# Reading a nanobody interface, one swap at a time

The target is UPF0235 protein MBHS_01059 from Candidatus Venteria ishoeyi.

Target sequence: MLLQVQIQPRASRDEIVGEIATEQGPRLKIRITAPPIDGKANAHLRKLLAKIFGIAKTRIHIINGETSRNKRLRICAPKKLPEDIQKE

Starting nanobody, numbered sequentially along the chain, as is the target: QVQLVESGGGSVQAGGSLRLSCAASGSTFGVLATGWFRQAPGKEREGVAALSRIEGTTYYADSVKGRFTVSLDNAKNTVYLQMNSLKPEDTALYYCAASRAVDISPIINNNANYWGQGTQVTVSA

Computed backbone of the complex, before any changes:
Amino acid sequence: MLLQVQIQPRASRDEIVGEIATEQGPRLKIRITAPPIDGKANAHLRKLLAKIFGIAKTRIHIINGETSRNKRLRICAPKKLPEDIQKE
Amino acid sequence: QVQLVESGGGSVQAGGSLRLSCAASGSTFGVLATGWFRQAPGKEREGVAALSRIEGTTYYADSVKGRFTVSLDNAKNTVYLQMNSLKPEDTALYYCAASRAVDISPIINNNANYWGQGTQVTVSA
């Protein structure tokens, strides 16, 4: 499954905001508490999504946008799917 | 677009038990925390119990600790409130609430994103 997100780092709390429209199509907006330092933000995002999808972190891969707020992830065999945003 | 529907309310004598259910439907992927409020006549609405789906943390108001237990069935998108050793002071309209945040603070501080219609619990002496 492919998932497109836009992250907002240094937020007061982790939150699934919802789908937003962008020029590249819809993205799931996610607020995270981690700082915008790429290694920390990415690790935090993978940990959060692993819990939400009910899978191990090793099944979540950032395939595009590793240094960008706009990221594309591969989610391998998720146990719970987002109803608001479908894979491409 | 999350709908929360409570059930399980009713009348019971003091010392009895009730189990409330809150079924969530719609866009439930982003429901990360869930909890229960109650409002008695003439009183402000107060947080009773909360649970983070992500961190597994729980919260209970001091007035219900040891008597109430909140739990989650992820497969059914349903949150339960087991209420034991009920007292007349527990009489209230009980609301289910849900939040898009991992932190249970929005639930316990009356700032949840989604609310149910409420189910009445009446405890007679």
């Amino acid at each position: 499954m492919l998932l497109q997100v836009q992250i907002q780092p240094r937020a007061s709390r982790d939150e699934i905001v919802g789908e937003i429209a962008t020029e590249q199509g819809p993205r799931l907006k996610i607020r995270i508490t981690a700082p915008p330092i790429d290694g920390k933000a990415n690790a935090h995002l993978r940990k959060l999504l692993a819990k939400i999808f009910g899978i191990a972190k090793t099944r979540i891969h950032i395939i595009n946008g590793e240094t960008s707020r706009n990221k594309r992830l591969r989610i391998c065999a998720p146990k719970k799917l987002p109803e608001d945003i479908q894979k491409e | 677009q999350v709908q929360l529907v409570e059930s399980g309310g009713g009348s019971v004598q003091a010392g009895g038990s009730l189990r409330l259910s809150c079924a969530a439907s719609g866009s439930t992927f982003g429901v990360l925390a869930t909890g229960w409020f109650r409002q008695a006549p003439g009183k402000e609405r107060e947080g009773v119990a909360a649970l983070s789906r992500i961190e597994g943390t729980t919260y209970y108001a001091d007035s219900v600790k040891g008597r109430f237990t909140v739990s989650l069935d992820n497969a059914k998108n349903t949150v339960y409130l087991q209420m034991n050793s009920l007292k007349p002071e527990d009489t209230a309209l009980y609301y289910c609430a849900a939040s898009r945040a991992v932190d249970i603070s929005p639930i316990i501080n009356n700032n949840a994103n989604y609310w149910g219609q409420g189910t009445q619990v009446t405890v007679s002496a």

Every structure and binding effect described here is a computed estimate, not a measurement, and would need experimental confirmation.

1. Should G to L at position 26 together with L to N at position 32 be avoided? Both sit in CDR1 of the nanobody. G26 is only loosely near the target's E83, while L32 lies against the target's I16 and I52, a strand residue and a helix residue. Yes, predicted binding drops, and the starting design stays the running best. The model settles on no reliable pose for either new residue, so the new contacts can't be read. One likely factor is that polar N suits a greasy pocket poorly, but the two swaps aren't separated.

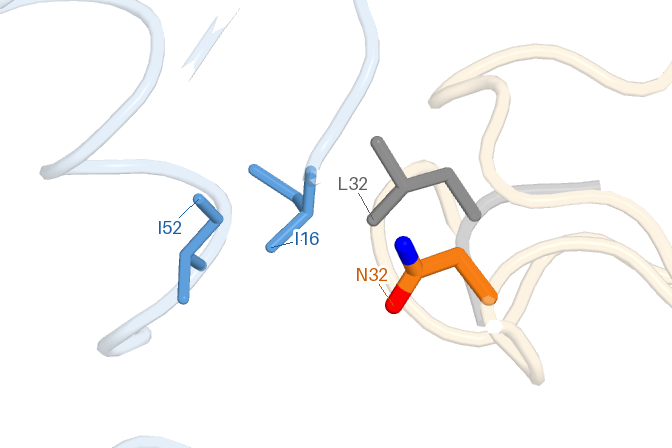
The L to N swap at position 32, near the target's I16 and I52, with the old side chain in gray, the new one in orange and the target's residues in blue. These views use one predicted model apiece and draw its polar contacts as dashes; some don't hold up in repeat predictions, and the text doesn't count them.

2. Is G to I at position 30 something I'd regret ordering, binding-wise? This is CDR1 again, where G30 has no side chain to offer and makes only slight contact with the target's I16. No, binding is predicted to improve, and I30 is carried forward. The new side chain rests against I16, which probably helps because both are greasy. The gain comes despite small losses elsewhere: F29 no longer touches the target's L81, and A101 comes away from the target's R13.

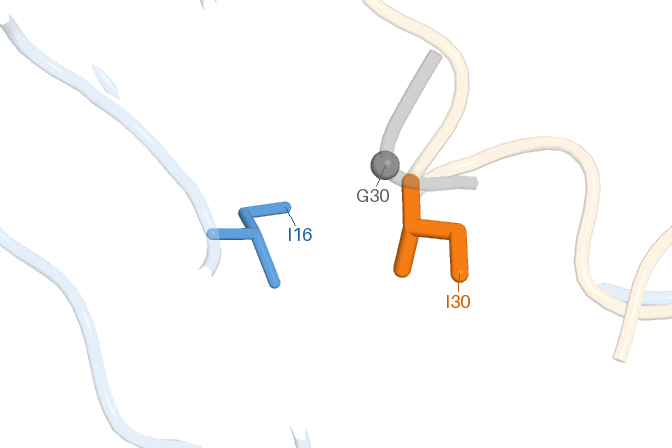
The G to I swap at position 30, beside the target's I16.

3. Is binding gained or reduced with S to R at position 27 plus T to Y at position 34? Both are CDR1 positions, and neither S27 nor T34 has a steady contact with the target. Gained, according to the prediction, and both swaps join the running best. R27 now forms a salt bridge with the target's E19, a strand residue, and that pairing of opposite charges is a plausible source of the gain. Y34 still touches nothing on the target steadily, so any contribution from it would be indirect, and the pair can't be split. Elsewhere A101 regains R13, while R53 loses its packing against the target's K80.

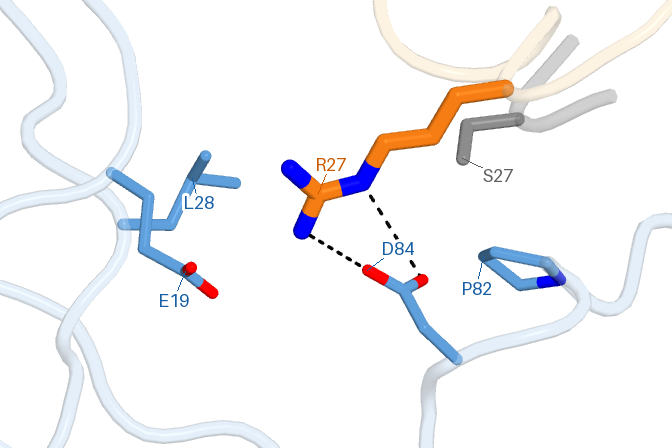
The S to R swap at position 27, with the target's E19, L28, P82 and D84.

4. Should T to V at position 28 with S to G at position 105 be avoided? T28 is in CDR1 and S105 in CDR3, and neither holds a steady contact with the target. No, the prediction is that they boost binding, and both are kept. The contacts don't explain why: V28 still has no steady partner, G105 merely grazes the target's R13, and A101 loses its packing on that same residue. The benefit may lie in the shape of the loops themselves, but nothing here shows it.

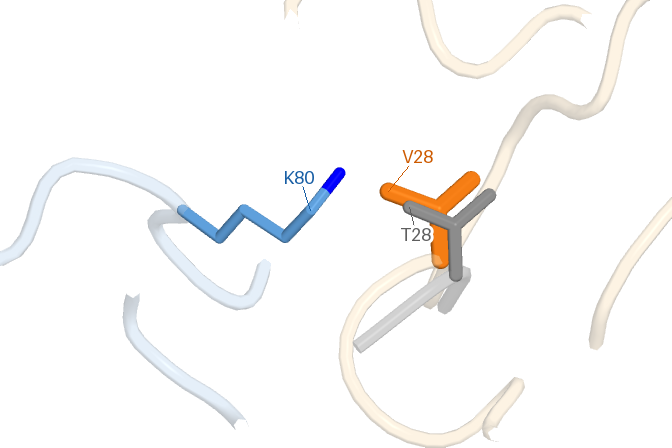
The T to V swap at position 28, with the target's K80.

5. Is R to S at position 27 with Y to L at position 34 something I'd regret ordering, binding-wise? In the running best, R27 sits more loosely than when it first arrived, lightly touching the target's E19 and L28. Y34 has no steady target contact. Probably; binding is predicted to get far worse, so R27 and Y34 stay. Neither S27 nor L34 finds a steady contact, and R53 loses its hydrogen bond to the backbone of the target's I52. Losing the positive charge near E19 may matter, though the change at position 34 could share the blame.

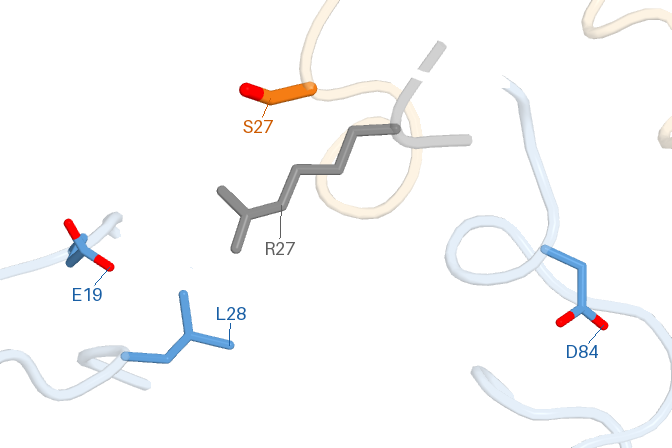
The R to S swap at position 27, with the target's E19, L28 and D84.

6. Is binding gained or reduced with D to Y at position 103? D103, in CDR3, forms a salt bridge with R13, which lies in a loop of the target. Reduced, and by a large margin in the prediction; D103 is retained. The new residue has no dependable pose, so what it touches is unknown. The simplest inference is that Y carries no negative charge to pair with R13. This swap is made alone, so the predicted loss belongs to it.

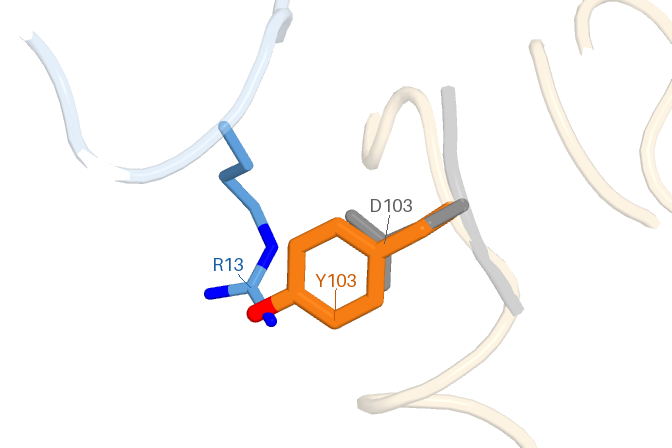
The D to Y swap at position 103, laid onto the earlier design's pose, with the target's R13.

7. Should I to L at position 30 and D to E at position 103 be avoided? I30 rests on the target's I16, and D103 pairs with the target's R13. On paper both swaps are conservative: one greasy residue for another, one acid for another. Yes, binding is expected to drop sharply, and the running best is unchanged. Neither new side chain is placed with confidence. Since E keeps the charge but is longer, size may count as well as charge, yet the loss could equally come from position 30.

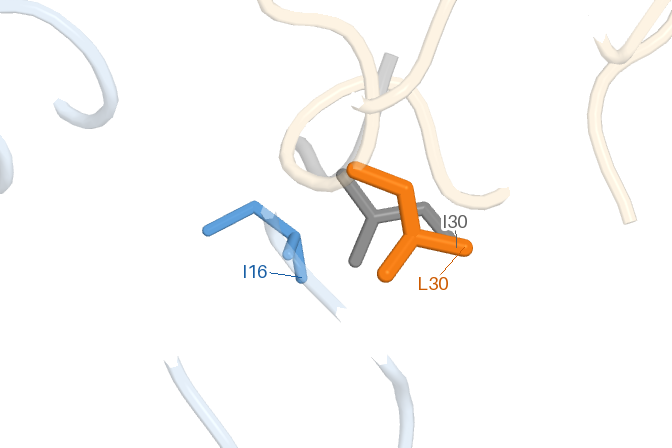
The I to L swap at position 30, beside the target's I16.

8. Is P to A at position 106 something I'd regret ordering, binding-wise? P106 is a CDR3 residue lying against the target's R13. Probably; the model has binding getting worse, though not drastically, and P106 stays. A106 only brushes R13. A101 moves in to pack there, but D103 loses its salt bridge with the same arginine. A smaller side chain seems to cover R13 less well, and the lost charge pairing may add to the cost.

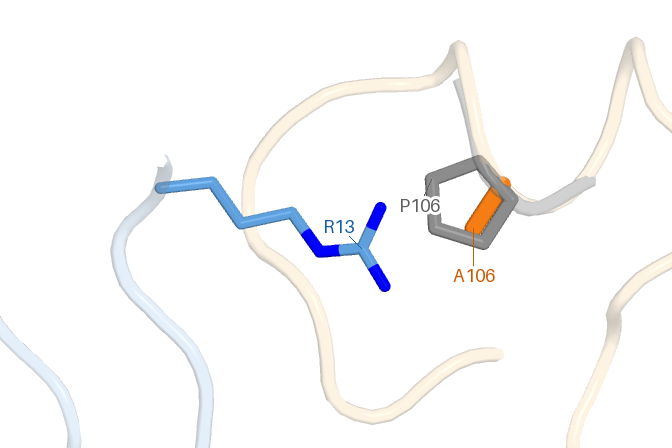
The P to A swap at position 106, next to the target's R13.

9. Is binding gained or reduced with I to N at position 54 plus A to D at position 101? I54, in CDR2, packs against K51 and I52 on a target helix. A101, in CDR3, lightly touches the target's R13, D14 and E15. Reduced, by a wide margin in the prediction, so neither swap is kept. No trustworthy pose emerges for either residue. Polar N is a poor replacement for a greasy side chain beside I52, and D brings negative charge near D14 and E15; either could be responsible.

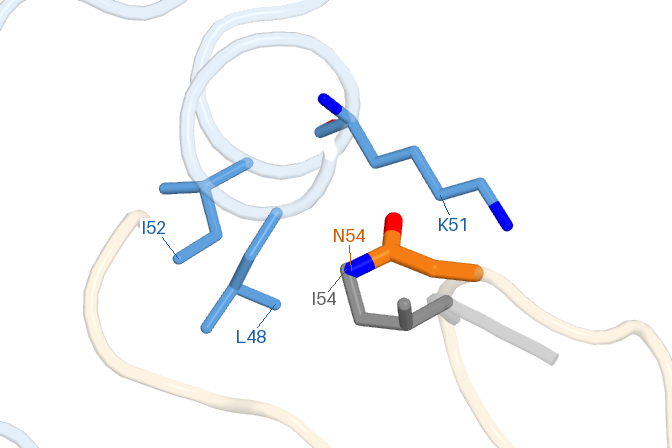
The I to N swap at position 54, laid onto the earlier design's pose, with the target's L48, K51 and I52.

10. Should R to K at position 27 along with F to L at position 29 be avoided? R27 makes light contact with the target's E19 and L28. Its CDR1 neighbor F29 packs against the target's L28, I52, F53 and P82. Yes, predicted binding falls steeply, and the running best keeps R27 and F29. K27 has no steady contact despite its positive charge, and L29 holds on to F53 alone. The smaller, non-aromatic side chain probably fills the greasy patch less fully, but the swaps came together.

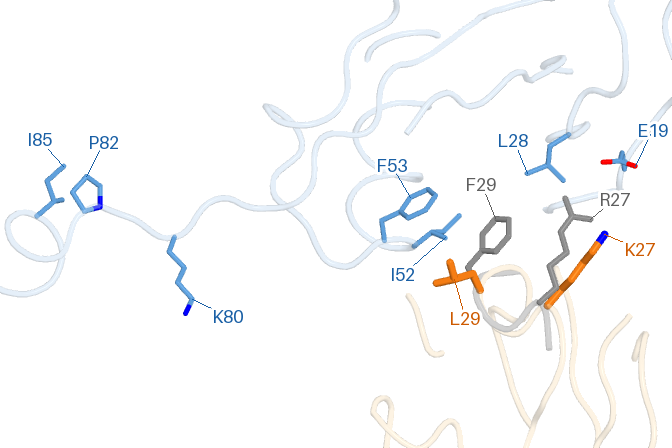
The F to L swap at position 29 and the R to K swap at position 27, with the target's E19, L28, I52, F53, K80, P82 and I85.

11. Is G to H at position 26 with A to N at position 101 something I'd regret ordering, binding-wise? G26 sits loosely by the target's E83, and A101 lightly touches the target's R13, D14 and E15. Probably; binding is modelled as far worse, and both original residues remain. Neither H26 nor N101 can be placed reliably. Both replacements are bulkier than what they replace, so crowding is possible, but the contacts can't confirm it.

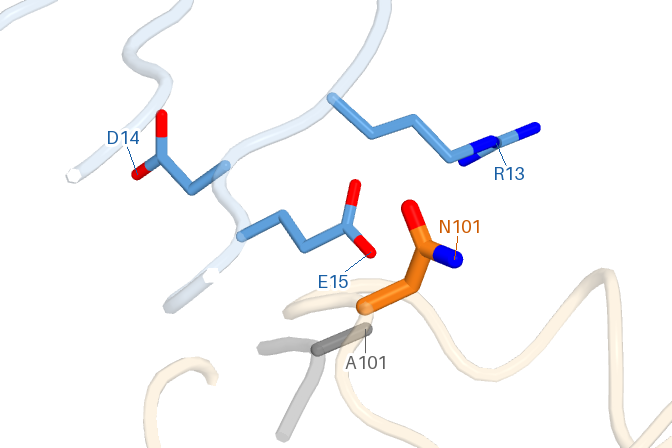
The A to N swap at position 101, with the target's R13, D14 and E15.

12. Is binding gained or reduced with F to W at position 29 plus I to F at position 54? F29 covers the target's L28, I52, F53 and P82, and I54 packs on the target's K51 and I52. Reduced, and heavily, by the prediction; F29 and I54 stay. Yet W29 keeps all of its predecessor's contacts, adds I16 and I85, and gains a hydrogen bond to the target's D84, while F54 holds K51 and I52. The one recorded loss is R53's hydrogen bond to the backbone of I52. The contact picture doesn't account for so large a drop; extra bulk may strain the fit.

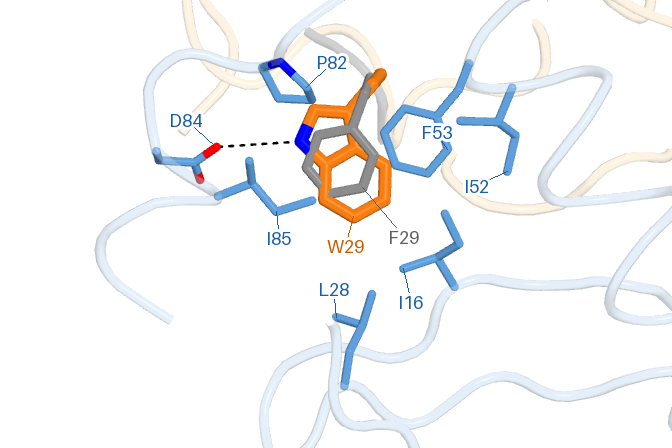
The F to W swap at position 29, with the target's I16, L28, I52, F53, P82, D84 and I85.

13. Should R to A at position 53 be avoided? R53, in CDR2, hydrogen-bonds to the backbone of the target's I52 and packs along K80, even though K80 carries the same positive charge. Yes, binding is predicted to drop a long way, and R53 is kept. A53 has no steady contact. R100 also loses its hydrogen bond to the backbone of the target's V17, while F29 picks up I85. The short side chain can't replace what R53 does, which seems to outweigh any relief from the like charges.

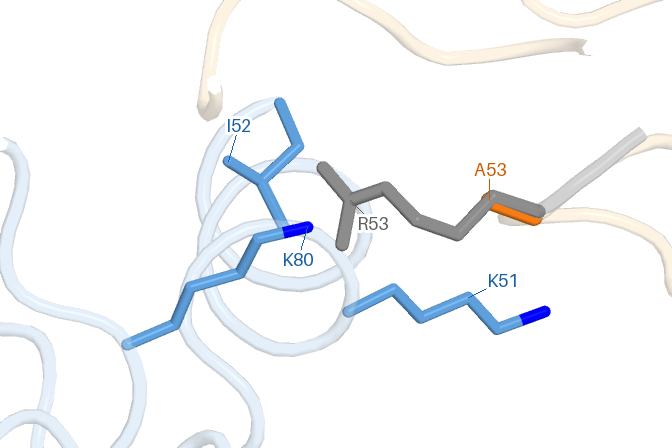
The R to A swap at position 53, with the target's K51, I52 and K80.

14. Is A to N at position 101 with D to G at position 103 something I'd regret ordering, binding-wise? A101 grazes the target's R13, D14 and E15, and D103 holds its salt bridge with R13. Probably; binding is expected to be far worse, and the running best stands. Neither replacement has a pose worth trusting. G has no side chain to pair with R13, a reasonable explanation, though N101 may contribute.

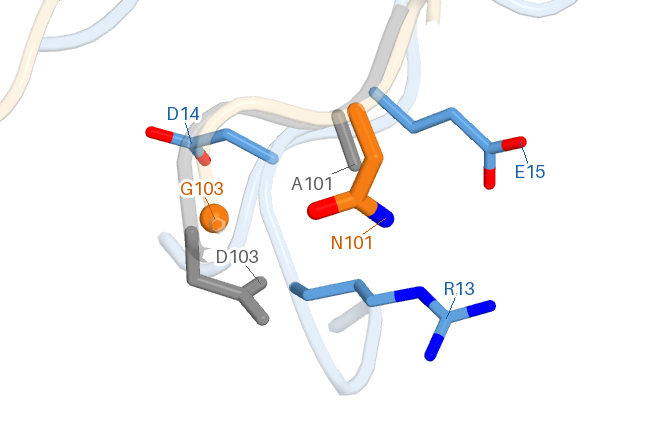
The A to N swap at position 101 and the D to G swap at position 103, with the target's R13, D14 and E15.

15. Is binding gained or reduced with R to E at position 53? R53 bonds to the backbone of I52 and packs on K80, and E would put a negative charge near that lysine. Reduced, again by a large predicted margin, so R53 remains. E53 finds no steady contact, not even with K80; F29 gains I85. Opposite charge alone evidently doesn't make up for the lost arginine contacts in this model.

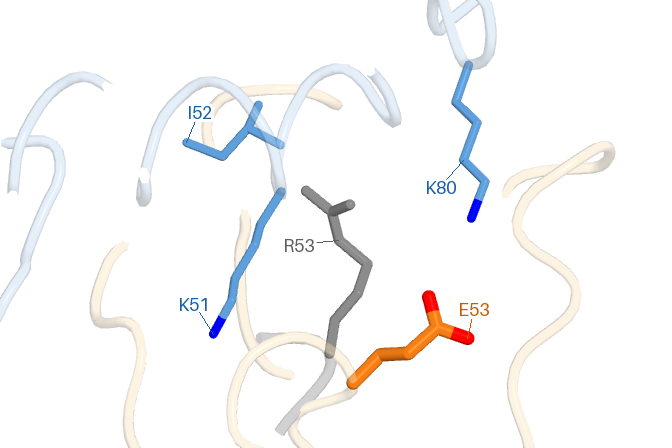
The R to E swap at position 53, with the target's K51, I52 and K80.

16. Should I to V at position 54 be avoided? I54 packs on the target's K51 and I52, and V is slightly smaller but just as greasy. Yes, the prediction shows binding dropping severely, and I54 stays. V54 keeps K51 but loses I52, so the missing bulk is the likely reason, although the drop is large for so small a change.

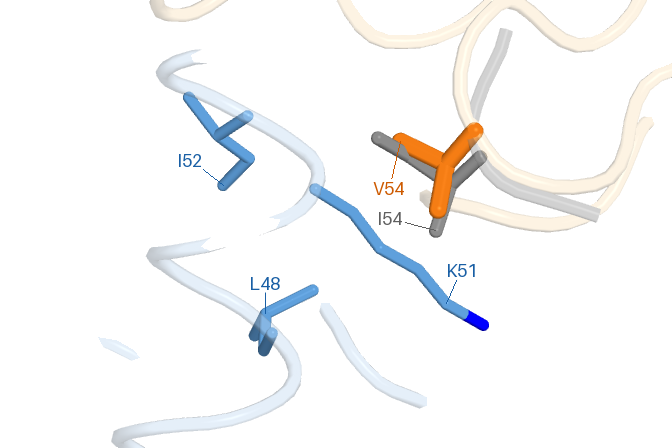
The I to V swap at position 54, with the target's L48, K51 and I52.

The overall best is therefore the design reached with V28 and G105, which also carries R27, I30 and Y34. It is predicted to bind far better than the starting nanobody, with moderate confidence in its interface.

Final design: QVQLVESGGGSVQAGGSLRLSCAASGRVFIVLAYGWFRQAPGKEREGVAALSRIEGTTYYADSVKGRFTVSLDNAKNTVYLQMNSLKPEDTALYYCAASRAVDIGPIINNNANYWGQGTQVTVSA

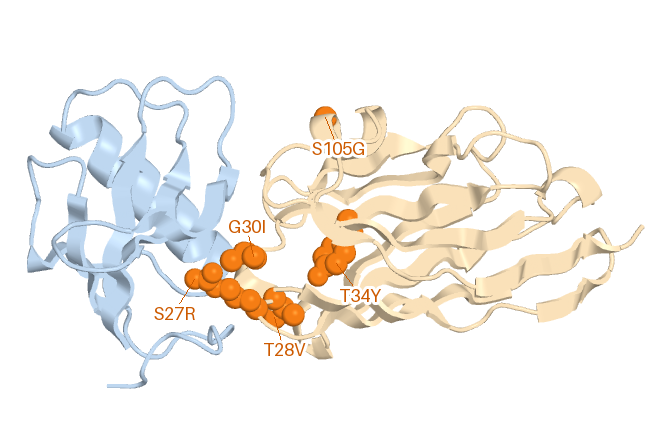
The whole final complex, with the target in pale blue, the binder in pale orange and the side chains that differ from the start as orange spheres.

What does this target want from a binder? The predictions favor greasy side chains over the patch formed by its I16, L28, I52, F53 and P82. On the nanobody, F29, I30, L32 and I54 fill that role. I54 looks exacting, since even V alone costs a lot. At position 29, neither L nor W fared well, but each came with another swap. I30 clearly beats G; L there was tried only in a pair.

Position 53 favors arginine: A and E each failed alone in the predictions, so neither removing the charge nor reversing it helps near K80. Position 27 also appears to favor arginine, near E19, though every test there included a second swap.

Around the target's R13, the predictions favor D at position 103 and P at position 106. Y at 103 and A at 106 each lost ground alone, while E and G at 103 were tested only in pairs. A small residue at 101 and G at 26 look safest, with the same caveat. R100 and V102, which bond with the target's I16 and D14, were never varied, so their importance is inferred from contacts only.

What to avoid, then, is polar residues facing the greasy patch, trimming side chains that fill it, and giving up the acid opposite R13. More contacts are no guarantee either, as W29 with F54 shows.